# A nanobody against the MpsC domain of a Clostridium protein

The target is the Na+-translocating membrane potential-generating system MpsC domain-containing protein from Clostridium, and the binder is a 126-residue nanobody.

Target sequence: MKKYNERIIRIASELMGFSYKLNSNKFDITVESIEDKTVIDFKVYNATITEKKLKEIEDLLSSPRLHEIEEYYWNLSGNDIINTELDLVGMMVDESIVNYDKENHILYIKLIRLF

Starting nanobody: AVQLQASGGGFVQPGGSLRLSCAASGFTVSDYAMGWFRQAPGKEREFVSAISRDELFPYYADSVKGRFTISRDNSKNTVYLQMNSLRAEDTATYYCARNNSKVLSVRSWDPENVVWGQGTQVTVSS

The site spans a target strand running from D94 to V98, neighbouring strands bearing K37, K110, I112 and L114, and a helix bearing L54, E58, L61 and S62. The nanobody's CDR2 loop lies near target K37, E95 and I97, while CDR3 pairs with the backbone of S96 and V98 and reaches the helix. Residues are numbered sequentially along each chain, without an antibody numbering scheme.

Nothing here rests on measurement: all structures and outcomes are computed. Each design is made from and compared with the baseline, the best design so far, which is initially the starting nanobody.

## The target strand from E95 to V98

Introduced together into the binder, R53I and L104F are predicted to impair binding. In CDR2, R53 forms a salt bridge with target E95. Isoleucine keeps the backbone hydrogen bond to E95 and rests against D94 and E95, but offers these acids no countercharge. In CDR3, F104 preserves leucine's backbone pairing with target S96 and V98 and its contact with I97.

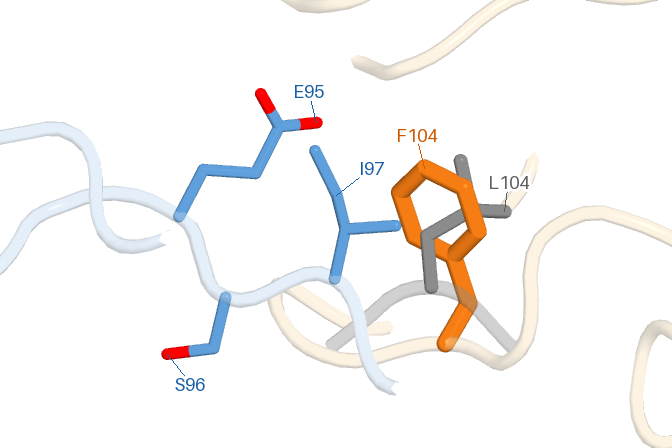
L104F beside target E95, S96 and I97, with the old side chain in gray, the new one in orange and target residues in blue. Each close-up shows one of several predicted models, with close polar atoms joined by dashes; only those that persist from model to model count as bonds in the text.

The model says that L104V with S105F weakens the interface. The shorter V104 keeps its backbone pairing but no longer reaches target I97. F105 lies against target L54, E58 and V98, giving up serine's hydrogen bond to E58, and binder R107 loses its salt bridge to the same acid. New contacts from binder V106 apparently do not make up the loss.

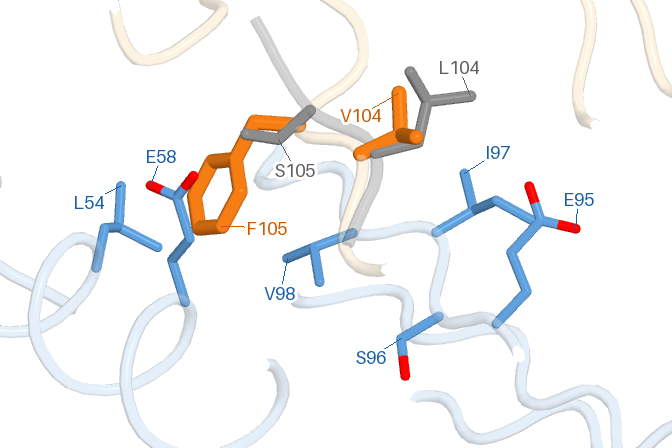
L104V and S105F with target L54, E58, I97 and V98.

Set against the baseline, the R53N variant is a weaker predicted binder. Asparagine is short and neutral, so it cannot reproduce arginine's salt bridge with target E95. The variant has no reliable modelled pose, however, and this explanation rests on chemistry alone.

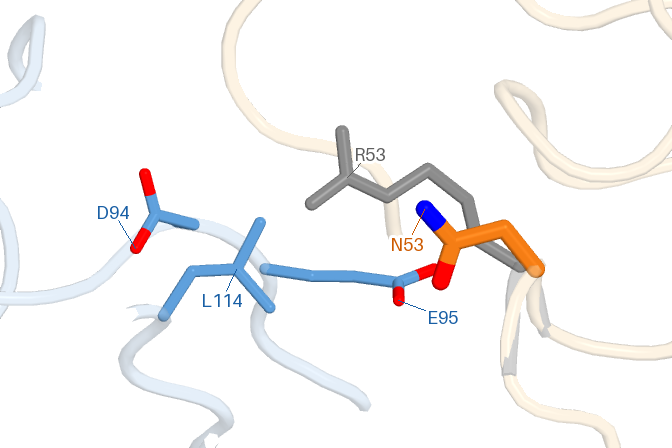
R53N laid onto the baseline pose, near target D94, E95 and L114.

When R53Y and L104F enter the binder together, predicted binding suffers greatly. Tyrosine again removes the positive charge beside target E95, this time adding a broad ring. The binder cannot be placed with confidence, so contacts do not explain the size of the loss.

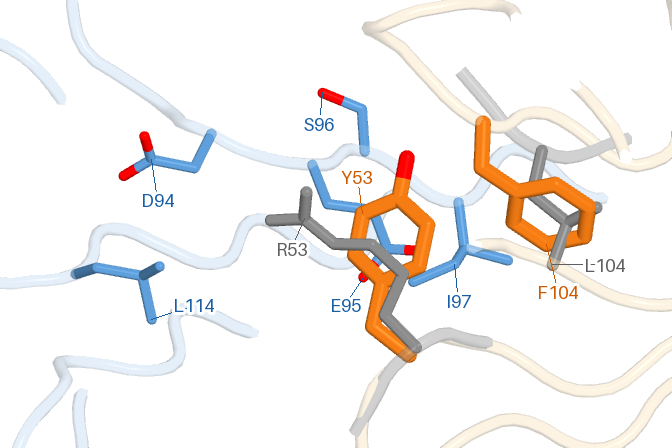
R53Y and L104F laid onto the baseline pose, along target D94 to I97.

In the model, L104F with R107Y leaves the interface about as strong as before. Binder R107 lies against target L54 and forms a salt bridge with E58, whereas tyrosine leaves the helix for N99. F104 keeps the strand pairing, and binder V106 adds a backbone hydrogen bond with target V98, which may offset the lost bridge.

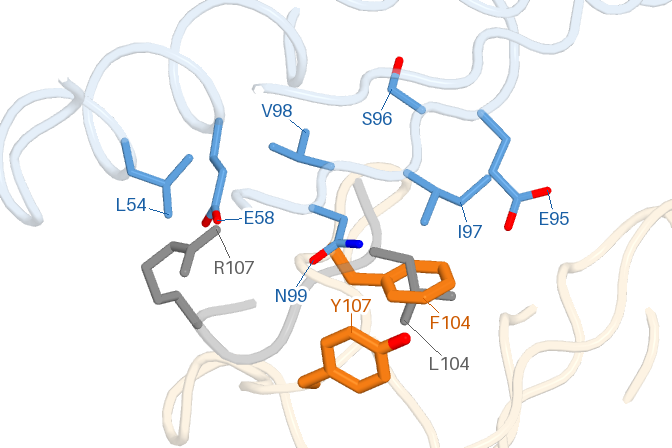
L104F and R107Y with target L54, E58, I97 and N99.

The variant carrying V103H and R107F is expected to be a far weaker binder than the baseline. Binder V103 normally nestles against target E58, L61 and S62, where histidine may be too large, and F107 cannot form a salt bridge with E58. No dependable pose is available to test either idea.

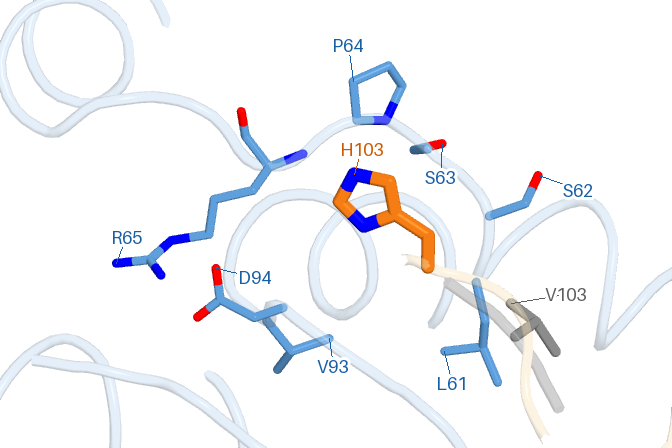
V103H laid onto the baseline pose, near target L61, S62, V93 and D94.

## CDR2 and the surface around target E95

Introduced alone, R53K has essentially no effect on predicted binding. Lysine retains the packing against target E95 and the backbone hydrogen bond to it, although the salt bridge disappears. A long, positive side chain near this acidic surface may therefore suffice without a close ion pair.

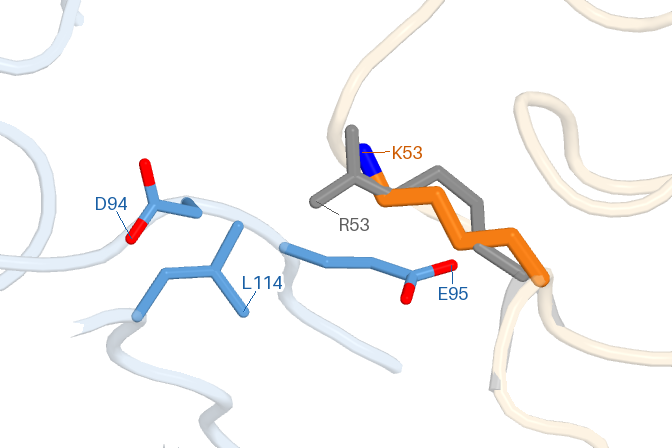
R53K beside target D94, E95 and L114.

According to the model, R53I by itself weakens the interface. Its pose is uncertain, so the fate of arginine's contacts with target E95 cannot be traced. The result does show that isoleucine carries a cost without L104F, and it fits a preference for positive charge at binder position 53.

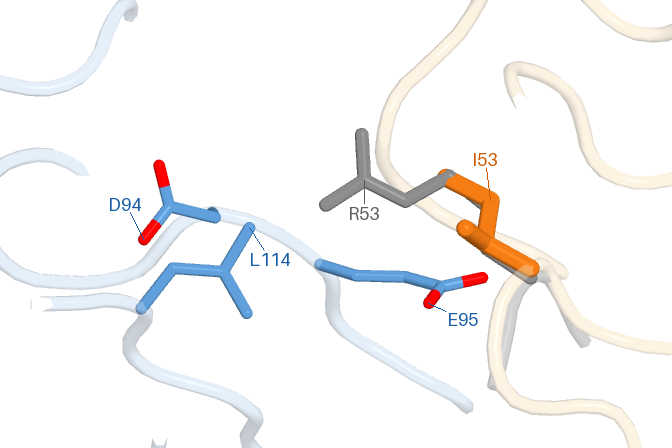
R53I beside target D94, E95 and L114.

Compared with the baseline, the D54L and L104F variant is a far stronger predicted binder. Binder D54 forms a salt bridge with target K37 but also sits close to the like charge of E95. Leucine instead packs against target D94, E95, I112 and L114, and its backbone hydrogen-bonds to E95. F104 keeps the contacts of L104, while binder R53 loses its packing and salt bridge with E95.

Relieving repulsion and covering the nonpolar I112 and L114 plausibly outweigh the lost ion pairs, although neither replacement is tested alone. Both pass into the new baseline.

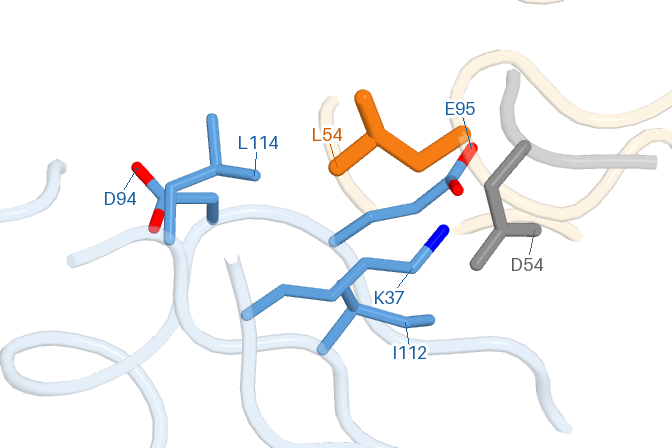
D54L among target K37, D94, E95, I112 and L114.

Added to this binder, E55D and F57Y make little difference to predicted binding. The shorter acid at position 55 stays against target I112 and switches its salt bridge from K37 to K110, while coming near the negative E95. The ring at position 57 moves from target I97 to K110. These exchanges seem to balance, and neither replacement is kept.

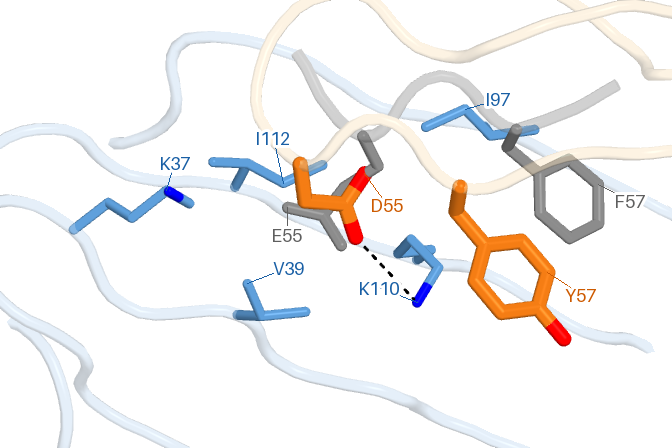
E55D and F57Y with target K37, I97, K110 and I112.

## The target helix and the neighbouring strands

The model finds that V103S with R107Y leaves the strength of the interface roughly intact. Serine still fits against target L61 and S62 and hydrogen-bonds to the backbone of E58, while Y107 again trades the helix for N99. Binder S52 also gains a hydrogen bond to target E95. A small polar residue thus appears acceptable at 103, though the baseline stays unchanged.

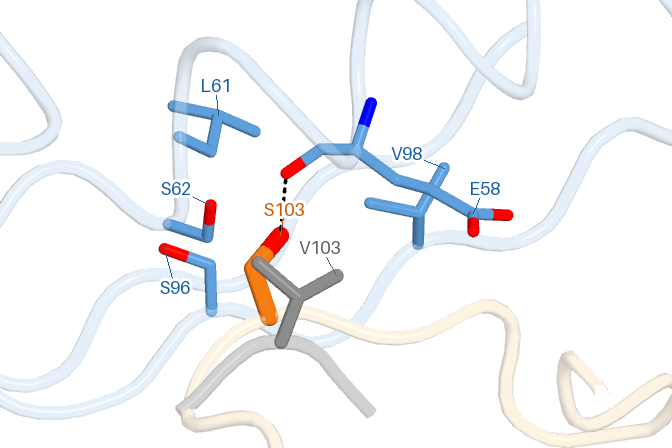
V103S against target E58, L61 and S62.

The V103Y and R107L variant is computed to bind far more weakly than the baseline. Y103 touches target L61, S62 and S96 but loses valine's contact with E58. L107 gives up the salt bridge to E58 and only grazes N99 and Y100. Designs with R107Y lose that bridge at little cost, so suspicion falls on bulk at 103, though this pair cannot settle the matter.

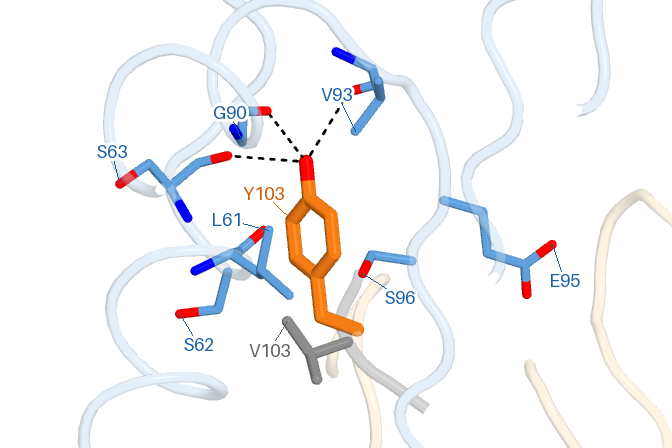
V103Y among target L61, S62, V93 and S96.

When introduced into the binder, F57V improves predicted binding. Valine maintains the contact with target I97 using a much smaller side chain, and binder E55 gains packing against target K110. Removing the ring may let CDR2 settle more comfortably, but the contacts explain the gain only in part. F57V joins D54L and L104F in the baseline.

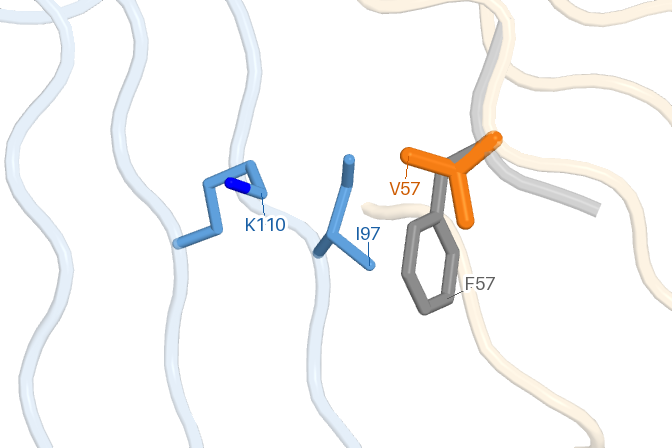
F57V beside target I97 and K110.

The model says that the binder replacements L54V and E55H greatly weaken the interface. V54 still touches target E95, I112 and L114, but the backbone hydrogen bonds from this position to K37 and E95 are gone. H55 loses glutamate's salt bridge with K37 and its packing against K110, and scarcely reaches I112. Either change could loosen CDR2.

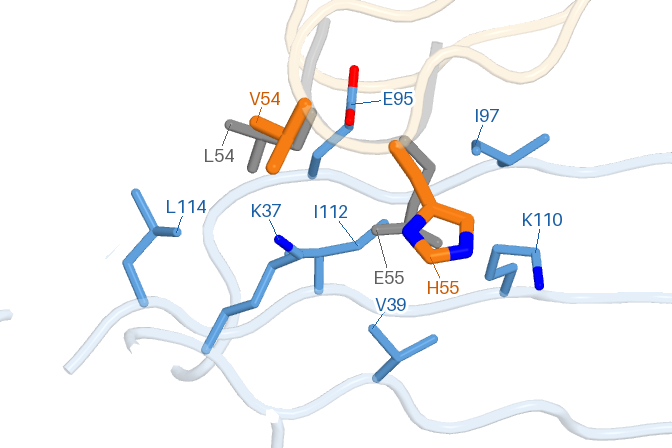
L54V and E55H with target K37, E95, K110, I112 and L114.

Set against the baseline, the single V103Y variant is a far weaker predicted binder. Tyrosine keeps valine's helix contacts, reaches target S96 and V98, and hydrogen-bonds to E58. Elsewhere, despite some gains, binder S105 loses its hydrogen bond to target E58, E55 its salt bridge to K37, and V57 its contact with I97. A large ring between helix and strand probably makes its own contacts at the expense of the fit of both loops.

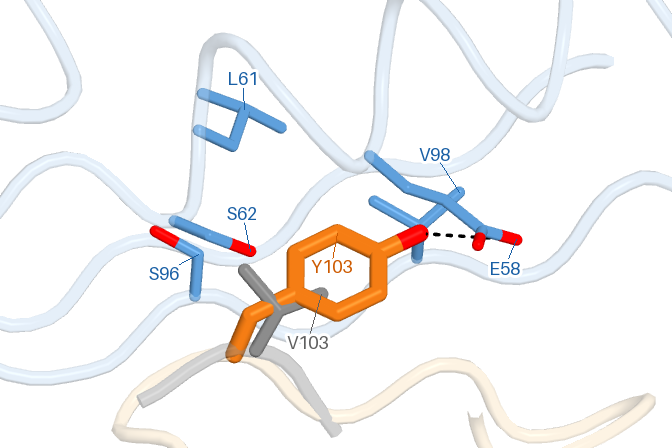
V103Y among target E58, L61, S62, S96 and V98.

## The target backbone around S63, G90 and V93

Together, K102S and F104Y severely impair predicted binding. Binder K102 lies along target S62, S63 and D94 and hydrogen-bonds to the backbone of S63, G90 and V93, where carbonyl oxygens suit its charged amine. Serine is too short to reach them and keeps only the backbone pairing with S96. Y104 gains a hydrogen bond to target E95, but the binder shifts, and its S52 and V57 lose contact with I97.

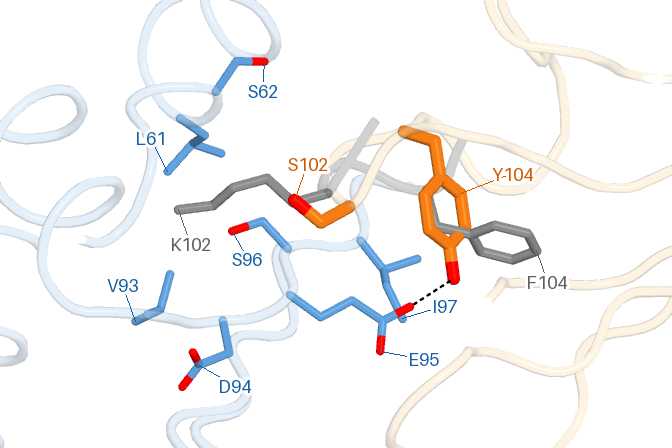
K102S and F104Y with target S62 and V93 to I97.

In the model, the binder replacements L54K and K102H leave the interface much weaker. H102 hydrogen-bonds to the backbone of target S62 in place of lysine's bonds to S63, G90 and V93. K54 no longer packs against target E95 or I112 and brings a charge to a partly nonpolar patch, while binder E55 loses its hold on K37 and I112. With both loops disturbed, the cost cannot be assigned to either.

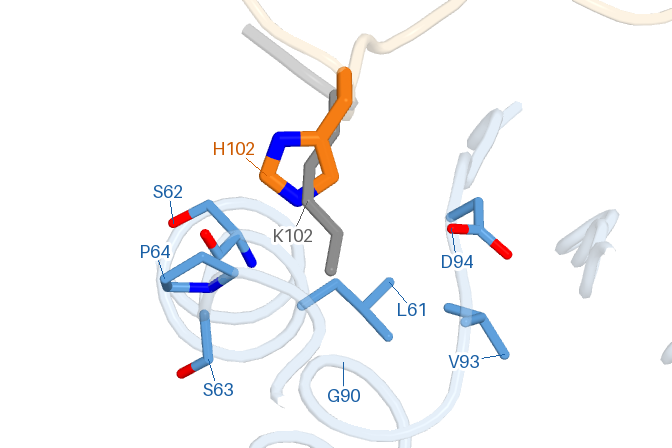
K102H among target S62, S63, G90, V93 and D94.

## The patch at target I112 and L114

The binder variant with L54I and D110T is predicted to bind more strongly than the baseline. I54 keeps leucine's packing against target E95, I112 and L114 and adds D94, retaining the backbone hydrogen bond to E95 but not that to K37. In CDR3, binder D110 forms a salt bridge with target K55, whereas threonine makes no lasting contact. The contacts do not reveal which replacement helps, and both are carried forward.

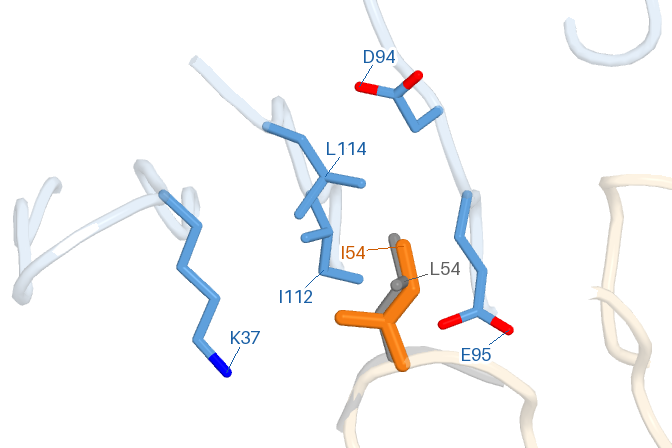
L54I among target K37, D94, E95, I112 and L114.

## The whole interface

The best design overall carries D54I, F57V, L104F and D110T. It is predicted to bind far better than the starting nanobody, and its interface is modelled with confidence.

Its sequence: AVQLQASGGGFVQPGGSLRLSCAASGFTVSDYAMGWFRQAPGKEREFVSAISRIELVPYYADSVKGRFTISRDNSKNTVYLQMNSLRAEDTATYYCARNNSKVFSVRSWTPENVVWGQGTQVTVSS

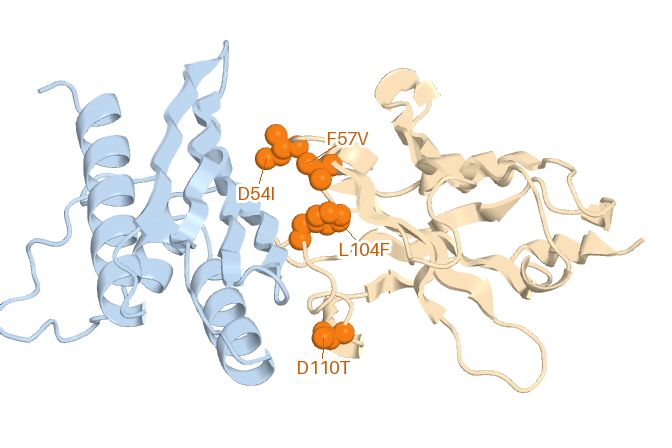
The whole final complex, with the target in pale blue, the binder in pale orange and side chains that differ from the start as orange spheres.

In CDR3, the predictions favor backbone pairing with target S96 and V98, together with a lysine at binder position 102 that reaches the backbone of S63, G90 and V93. They favor a small residue at 103, against the helix. Position 104 packs against target I97 as either leucine or phenylalanine. Binder S105 and R107 supply polar partners for target E58, although the arginine appears replaceable.

In CDR2, they favor arginine or lysine at 53, at least in the starting background, and leucine or isoleucine at 54 to cover target I112 and L114. An acid at 55 suits target K37 or K110, and valine at 57 does better than phenylalanine against I97.

The clearest things to avoid are tyrosine at 103 and the neutral asparagine or isoleucine at 53, each unfavorable on its own. Paired replacements also argue, less directly, against losing K102 or the acid at 55, against histidine at 103, against valine at 104 with phenylalanine at 105, and against valine or a charged residue at 54. Added contacts are no guarantee of better predicted binding when the side chain that makes them unsettles the rest of the interface.